Nanobody substitutions against a bacterial virulence factor domain

The nanobody covers a patch of helices, strands and a loop on a bacterial virulence factor domain-containing protein. The structures and effects described here are a model's predictions, unverified by experiment.

Target: MLYDRASCNHLNSRDTDLMAEYQILSWHEIPAQIRVKDDEGRVQFELSPRFQEKIDEEAMKRGLAGSDEYLEGWKWGKKVQREGSAKEVAEALRQELEAAFEQ

Starting nanobody: DVQLVESGGGSVQAGGSLRLSCAASGKTSSIKAVGWFRQAPGKEREGVAAGRVSGDFTYYADSVKGRFTVSLDNAENTVYLQMNSLKPEDTALYYCAAGESTYIATLVLDGDNYWGQGTQVTVSS

Predicted complex (target, then binder):
């Protein structure tokens, strides 16, 4: 619900019709990086350092740290379509994933 | 930009040791992870060892764990690979790589790294 077509202004009324495609790079269930693209460009970013710290801690608990088996846990997730520009979707995803970590 | 130059390759008999060096220059402050890759003739390039610049996480391929050690000299912007107990199957062109992500996996799994030109290691039986 981040968009309202009534809020489009007179400069470019088509901005709210953009679709972006994103994927999340995760180690098992723990997200780490996001990449988002639309017809005009791409955005890629890392989540805050606490996600890396959580992944490292879990890998060490499982005895996997620094091994080939550790690397096998890393996967790019399914491609997901989401309304918005790549930049708008990227910022929304960052906020959602960061908030989910704290709860 | 970042430039990486490898050195220290050569020929050695099985059981021997070599130490590779990788000197980094340019905008090295953006580099968060460094590593070593190798490519044997007719094979795909593979990750060998990698570490965060912070020194708190390292990766070794199972085939080299216990024999190879990656280390970093931040003051000299140089990455080392100490290779002990070398085997003929270690023969390859060795490349230094550097990335801007602290996630070691992106260095090993993604191809969007800074790369050196490579240094040859040949291990004879």
């Amino acid at each position: 619900m981040l968009y309202d077509r009534a809020s489009c202004n007179h400069l470019n009324s088509r901005d709210t019709d953009l679709m972006a495609e994103y994927q999340i790079l995760s180690w098992h269930e723990i997200p780490a990086q996001i990449r988002v693209k639309d017809d005009e460009g791409r955005v890629q970013f890392e989540l805050s350092p606490r996600f890396q710290e959580k992944i490292d801690e879990e890998a060490m608990k499982r005895g996997l740290a620094g091994s080939d088996e550790y690397l096998e846990g890393w996967k790019w997730g399914k491609k997901v379509q989401r309304e918005g520009s790549a930049k708008e979707v990227a910022e929304a995803l960052r906020q959602e994933l960061e908030a989910a970590f704290e709860q | 930009d970042v430039q990486l130059v490898e050195s220290g390759g050569g020929s050695v008999q099985a059981g021997g040791s070599l130490r590779l060096s990788c000197a980094a220059s340019g905008k090295t402050s953006s580099i968060k992870a460094v590593g070593w890759f190798r490519q044997a003739p007719g094979k795909e390039r593979e990750g060998v060892a990698a570490g965060r610049v912070s020194g708190d996480f390292t990766y070794y391929a199972d085939s080299v764990k216990g024999r190879f050690t990656v280390s970093l000299d931040n003051a000299e912007n140089t990455v080392y690979l100490q290779m002990n107990s070398l085997k003929p199957e270690d023969t390859a062109l060795y490349y230094c790589a550097a990335g801007e992500s602290t996630y070691i996996a992106t260095l090993v799994l993604d191809g969007d790294n800074y790369w050196g030109q490579g240094t040859q290691v040949t291990v004879s039986s």

Numbering runs sequentially along each chain, without an antibody scheme. Substitutions are always in the binder, and the residues they contact are the target's. Each variant is built on and compared with the template, the best design so far.

Binder Y59, in CDR2, packs against G66, S67, D68 and L71 and hydrogen-bonds to D68. Y103, in CDR3, contacts A32, E46, Q52 and W74 and hydrogen-bonds to Q52's backbone. What does Y59K+Y103I do?

Prediction: Binding is much weaker, and the model cannot place the binder reliably. Both rings and their hydroxyls are gone, so either loss could be responsible.

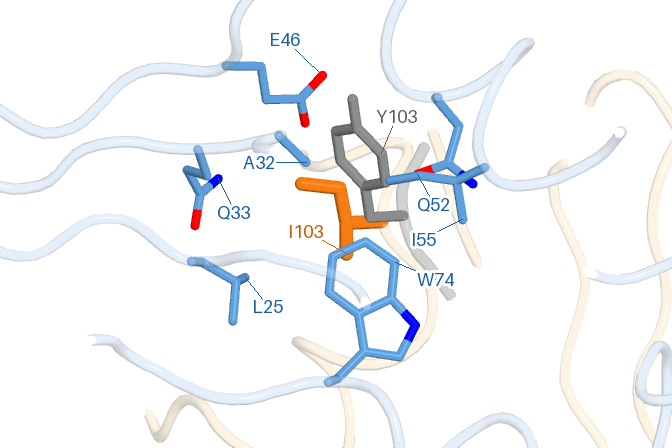
Y103I near target A32, E46, Q52 and W74, with the old side chain gray, the new one orange and target residues blue. Throughout, dashed lines are the polar contacts of just the one model drawn; the text follows the consensus of the predictions, so the two can differ.

In CDR3, S101 hydrogen-bonds to Q33 and E46, while A105 rests on W74. How does S101A+A105L fare?

Prediction: It is a far poorer predicted binder, with an uncertain pose. Alanine lacks serine's hydroxyl, and leucine may crowd W74.

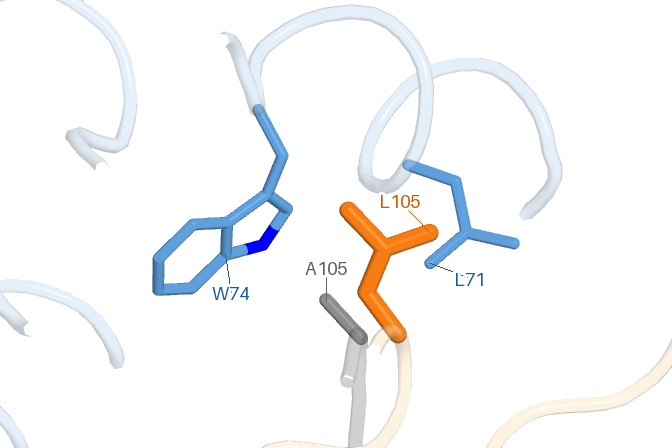
A105L, overlaid on the template's pose, near target L71 and W74.

Binder Y59 hydrogen-bonds to D68. What follows from Y59F alone?

Prediction: The complex is greatly destabilized, with no dependable pose. Only the hydroxyl is removed, suggesting that its bond to D68 is important.

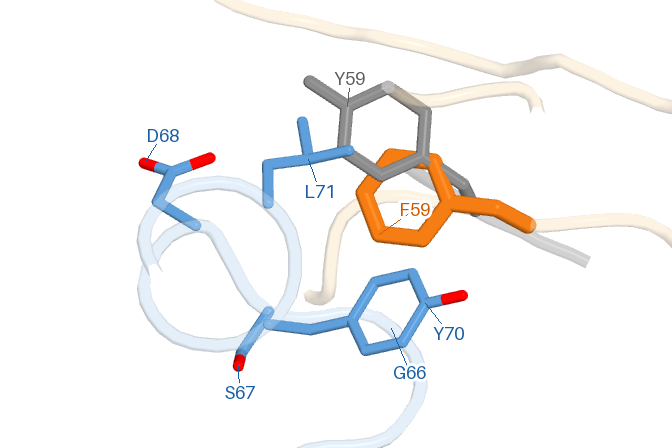
Y59F beside target G66, S67, D68 and L71.

Binder Y59 lies against D68, and S101 bonds to Q33 and E46. What about Y59R+S101W?

Prediction: Binding is sharply diminished and the placement is unresolved. Arginine could pair with aspartate but may not reproduce tyrosine's fit, and tryptophan may be too bulky.

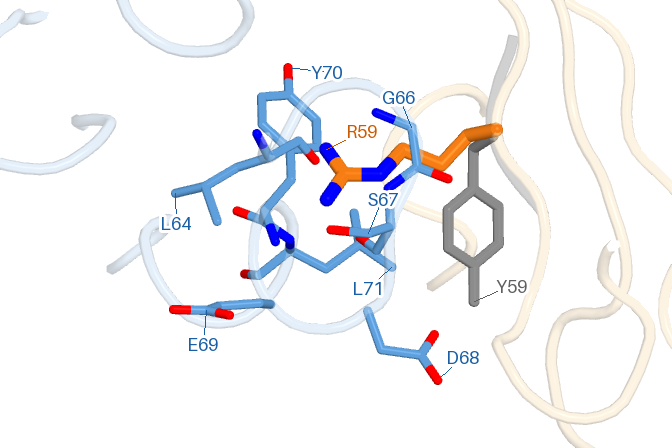
Y59R, overlaid on the template's pose, near target G66, D68 and L71.

V108, in CDR3, packs against the helix residue L71. What is the effect of V108F?

Prediction: Binding is much stronger, and this variant becomes the template. F108 still contacts L71, and its broad ring probably covers that hydrophobic side chain better.

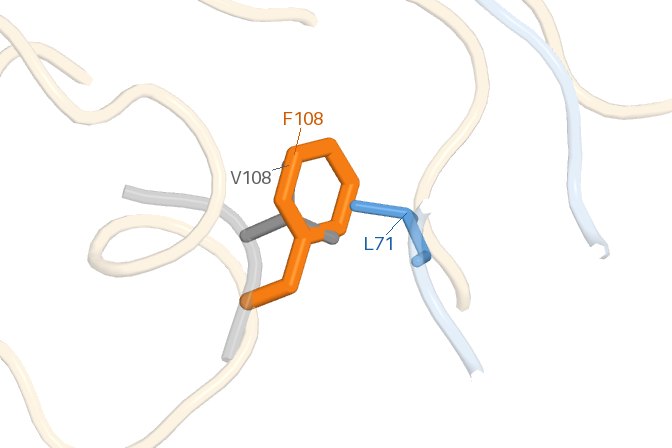
V108F beside target L71.

Binder Y103 touches A32, E46, Q52 and W74 and bonds to Q52's backbone. How does Y103F compare?

Prediction: Predicted binding is far weaker. The ring keeps all four packing partners but loses the hydrogen bond, which points to the hydroxyl as an anchor.

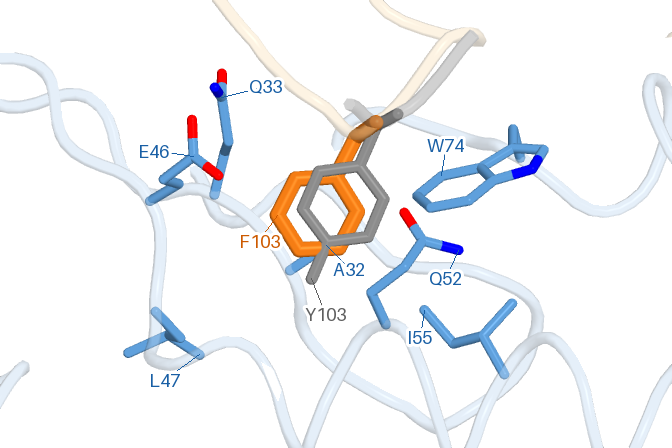
Y103F among target A32, E46, Q52 and W74.

In CDR3, T102 hydrogen-bonds to Q52 and A105 touches W74. What does T102S+A105V do?

Prediction: The pair is predicted to stabilize the complex and is carried forward. S102 keeps the bond and V105 reaches L71 as well as W74, although binder R52 loses its hydrogen bond to target Q52. Added hydrophobic packing may help, but neither substitution is isolated.

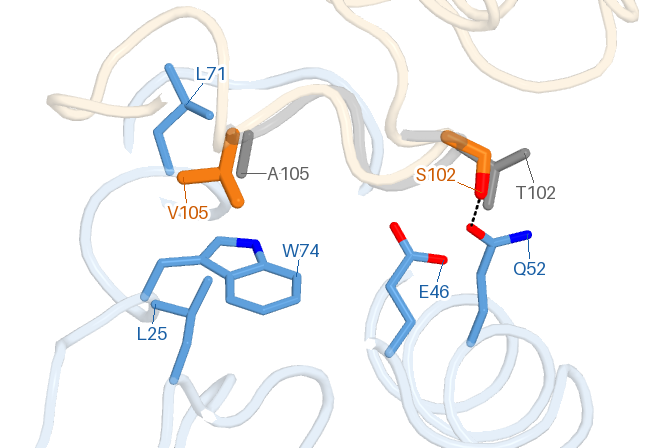
T102S+A105V near target Q52, L71 and W74.

Binder R52, in CDR2, packs on target Q52 and forms a salt bridge with D56, while L109, in CDR3, touches L25. How does R52G+L109V fare?

Prediction: Binding is greatly diminished. V109 engages W76, but glycine makes no lasting contact, and binder F57, Y59 and Y60 each lose an interaction. Removing the salt bridge may loosen this whole side.

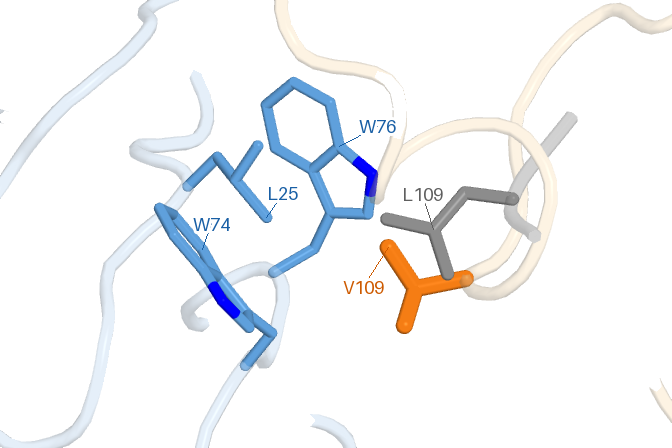
L109V near target L25, W74 and W76.

Binder F108 covers L71. What follows from F108D?

Prediction: This is a poorer predicted binder. D108 has no persistent contact, though binder D110 gains a hydrogen bond to Q44. A carboxylate is probably ill suited to covering leucine.

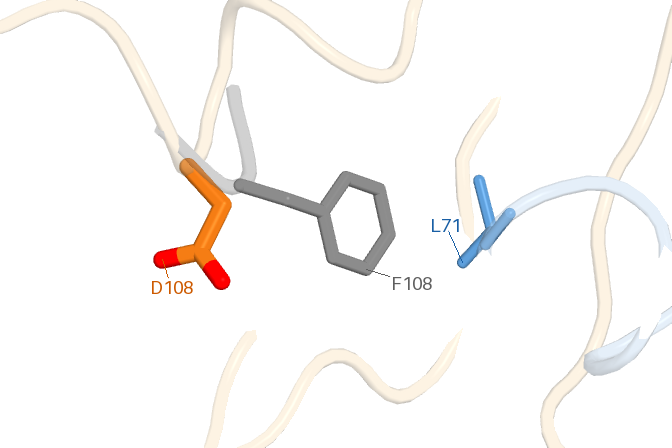
F108D near target L71.

Binder S101 bonds to Q33 and E46, and F108 packs on L71. What about S101D+F108Y?

Prediction: The complex is strongly destabilized. Y108 retains L71 and nearby hydrogen bonds rearrange, but D101 loses both of serine's bonds and sits near negatively charged E46. Repulsion is a likely cause, though tyrosine may contribute.

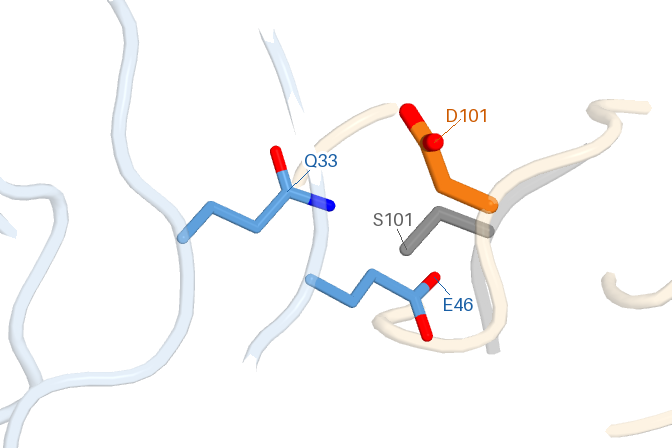
S101D beside target Q33 and E46.

Binder F108 lies against L71. What is the effect of F108I?

Prediction: Binding is much weaker. I108 only grazes L71, and new hydrogen bonds from binder R52 and T106 do not compensate. Shape seems to matter beyond hydrophobicity, though the contacts do not explain why isoleucine fares worse than aspartate.

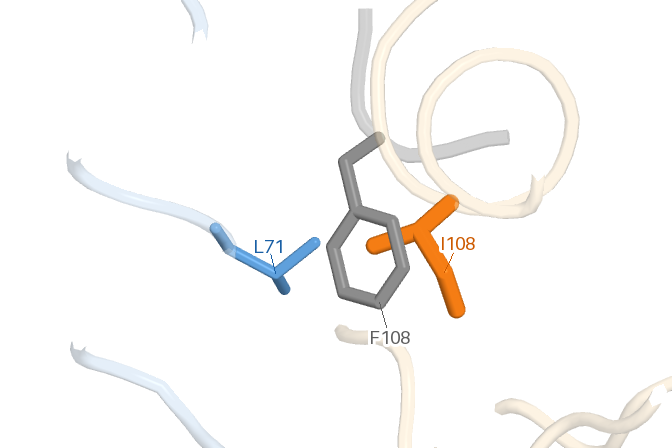
F108I near target L71.

Binder A33, in CDR1, has no regular contact, and T106, in CDR3, brushes target Q33. How does A33S+T106N compare?

Prediction: It is predicted to boost binding and becomes the template. N106 hydrogen-bonds to Q33, S101 gives up its bond there, and Y103 gains packing on Q33. Asparagine's amide plausibly suits glutamine, but binder S33, still without steady contact, could act indirectly.

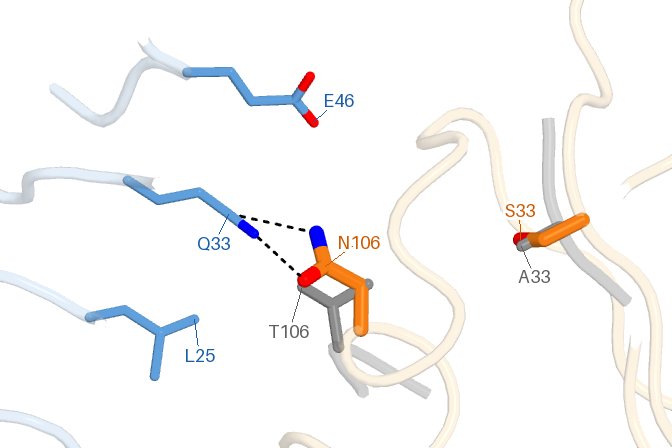
A33S+T106N with target L25, Q33 and E46.

Binder Y59 spans G66, S67, D68 and L71. What does Y59P do?

Prediction: Predicted binding falls steeply, and no trustworthy pose emerges. Proline offers neither the aromatic ring nor the hydroxyl, and may distort the backbone.

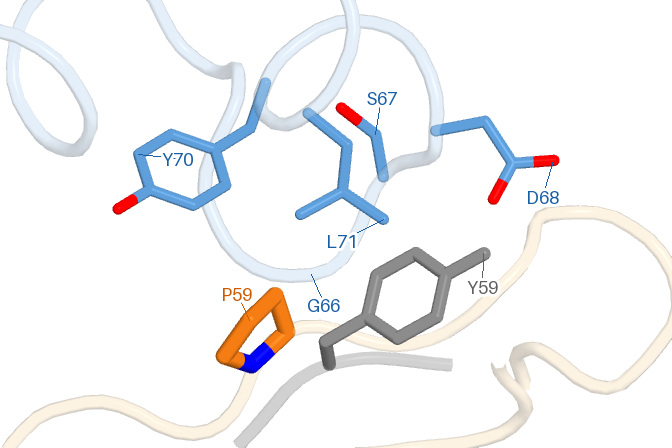
Y59P near target G66, S67, D68 and L71.

Binder Y103 contacts A32, Q33, E46, Q52 and W74, while V105 packs on W74. How does Y103N+V105Y fare?

Prediction: It is a much poorer predicted binder. N103 bonds to Q52 and touches W74 but loses the other three partners. Y105 adds L25, while binder R52, F57 and S102 shed contacts. Moving the ring apparently cannot restore the original fit.

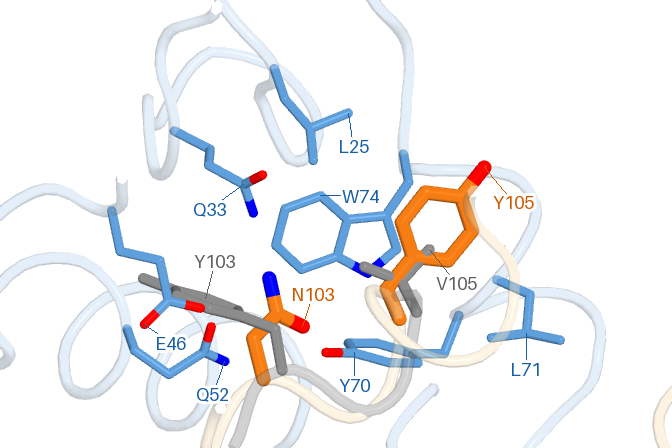
Y103N+V105Y among target L25, Q52 and W74.

F57, in CDR2, packs against D56, A65, G66 and Y70, and V105 against W74. What about F57H+V105P?

Prediction: The complex is heavily destabilized and its arrangement is uncertain. Histidine is more polar than phenylalanine, and proline may reshape CDR3; their effects cannot be separated.

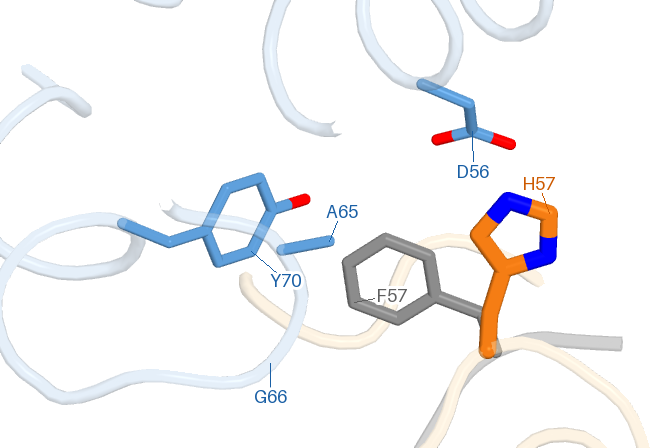
F57H, overlaid on the template's pose, near target D56, A65, G66 and Y70.

Binder S102 bonds to Q52, and V105 touches W74. What follows from S102G+V105A?

Prediction: Binding is weaker. G102 loses the bond and only skims E46 and Q52, while A105 keeps W74. The missing hydroxyl and smaller hydrophobic surface may both count.

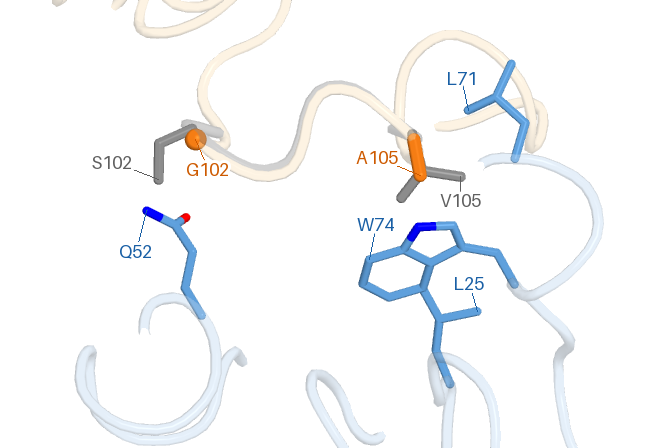
S102G+V105A near target Q52, L71 and W74.

Binder F57 covers D56, A65, G66 and Y70, and Y103 reaches from A32 to Q52 and W74. How does F57V+Y103L compare?

Prediction: Predicted binding is far weaker. V57 makes no stable contact, and L103 loses W74 and the hydrogen bonds to Q52. These smaller side chains probably lack the necessary reach.

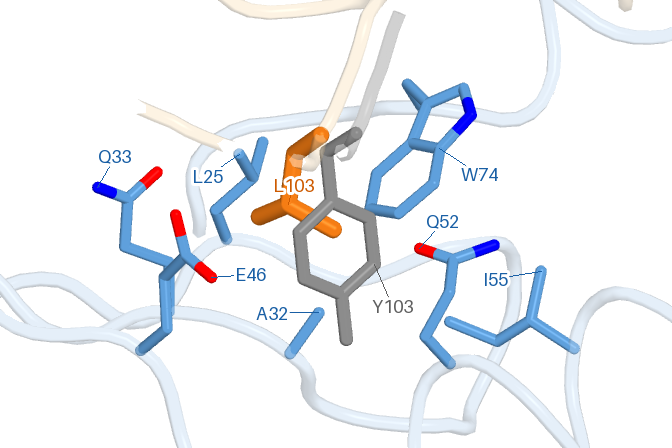
Y103L among target A32, Q33, E46, Q52 and W74.

Binder F57 packs beside D56 and Y70, while L109 lightly touches L25 and W76. What does F57K+L109E do?

Prediction: The pair diminishes binding. E109 hydrogen-bonds to W76 and binder K65 to G66's backbone, but K57 finds no steady partner, even in D56. The lost ring packing probably outweighs these gains.

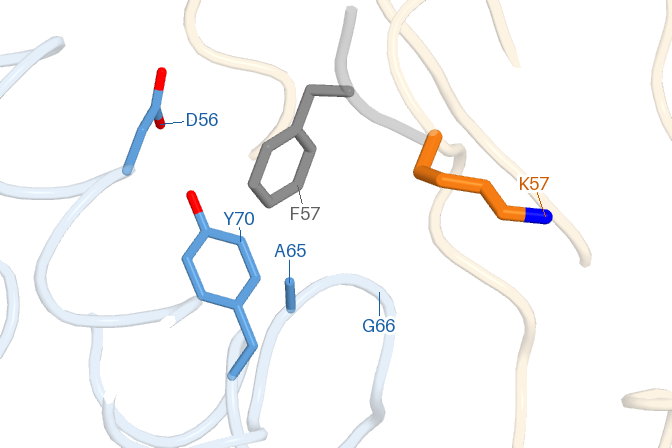
F57K near target D56, A65, G66 and Y70.

The best design carries A33S+T102S+A105V+T106N+V108F. It is a far better predicted binder than the start, with a confidently modelled interface.

Final nanobody: DVQLVESGGGSVQAGGSLRLSCAASGKTSSIKSVGWFRQAPGKEREGVAAGRVSGDFTYYADSVKGRFTVSLDNAENTVYLQMNSLKPEDTALYYCAAGESSYIVNLFLDGDNYWGQGTQVTVSS

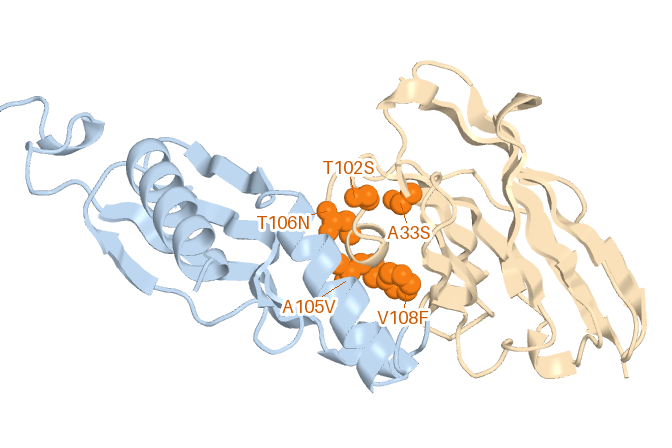
The final complex, with the target pale blue, the binder pale orange and side chains that differ from the start as orange spheres.

The predictions favor three aromatic residues in particular: binder Y59 with its hydroxyl on target D68, Y103 with its hydroxyl on Q52's backbone, and F108 over L71. Single substitutions support each. Phenylalanine does not replace either tyrosine, and valine, isoleucine and aspartate all fall short at 108.

Paired substitutions give less certain support for binder R52 opposite target D56, F57 against A65, G66 and Y70, and a modest hydrophobic residue such as V105 on W74. Small polar side chains appear to suit the neighboring surface, with binder S101 bonding to E46, S102 to Q52 and N106 to Q33. The predictions argue against negative charge beside E46, proline at 59, and giving up aromatic packing for scattered new hydrogen bonds.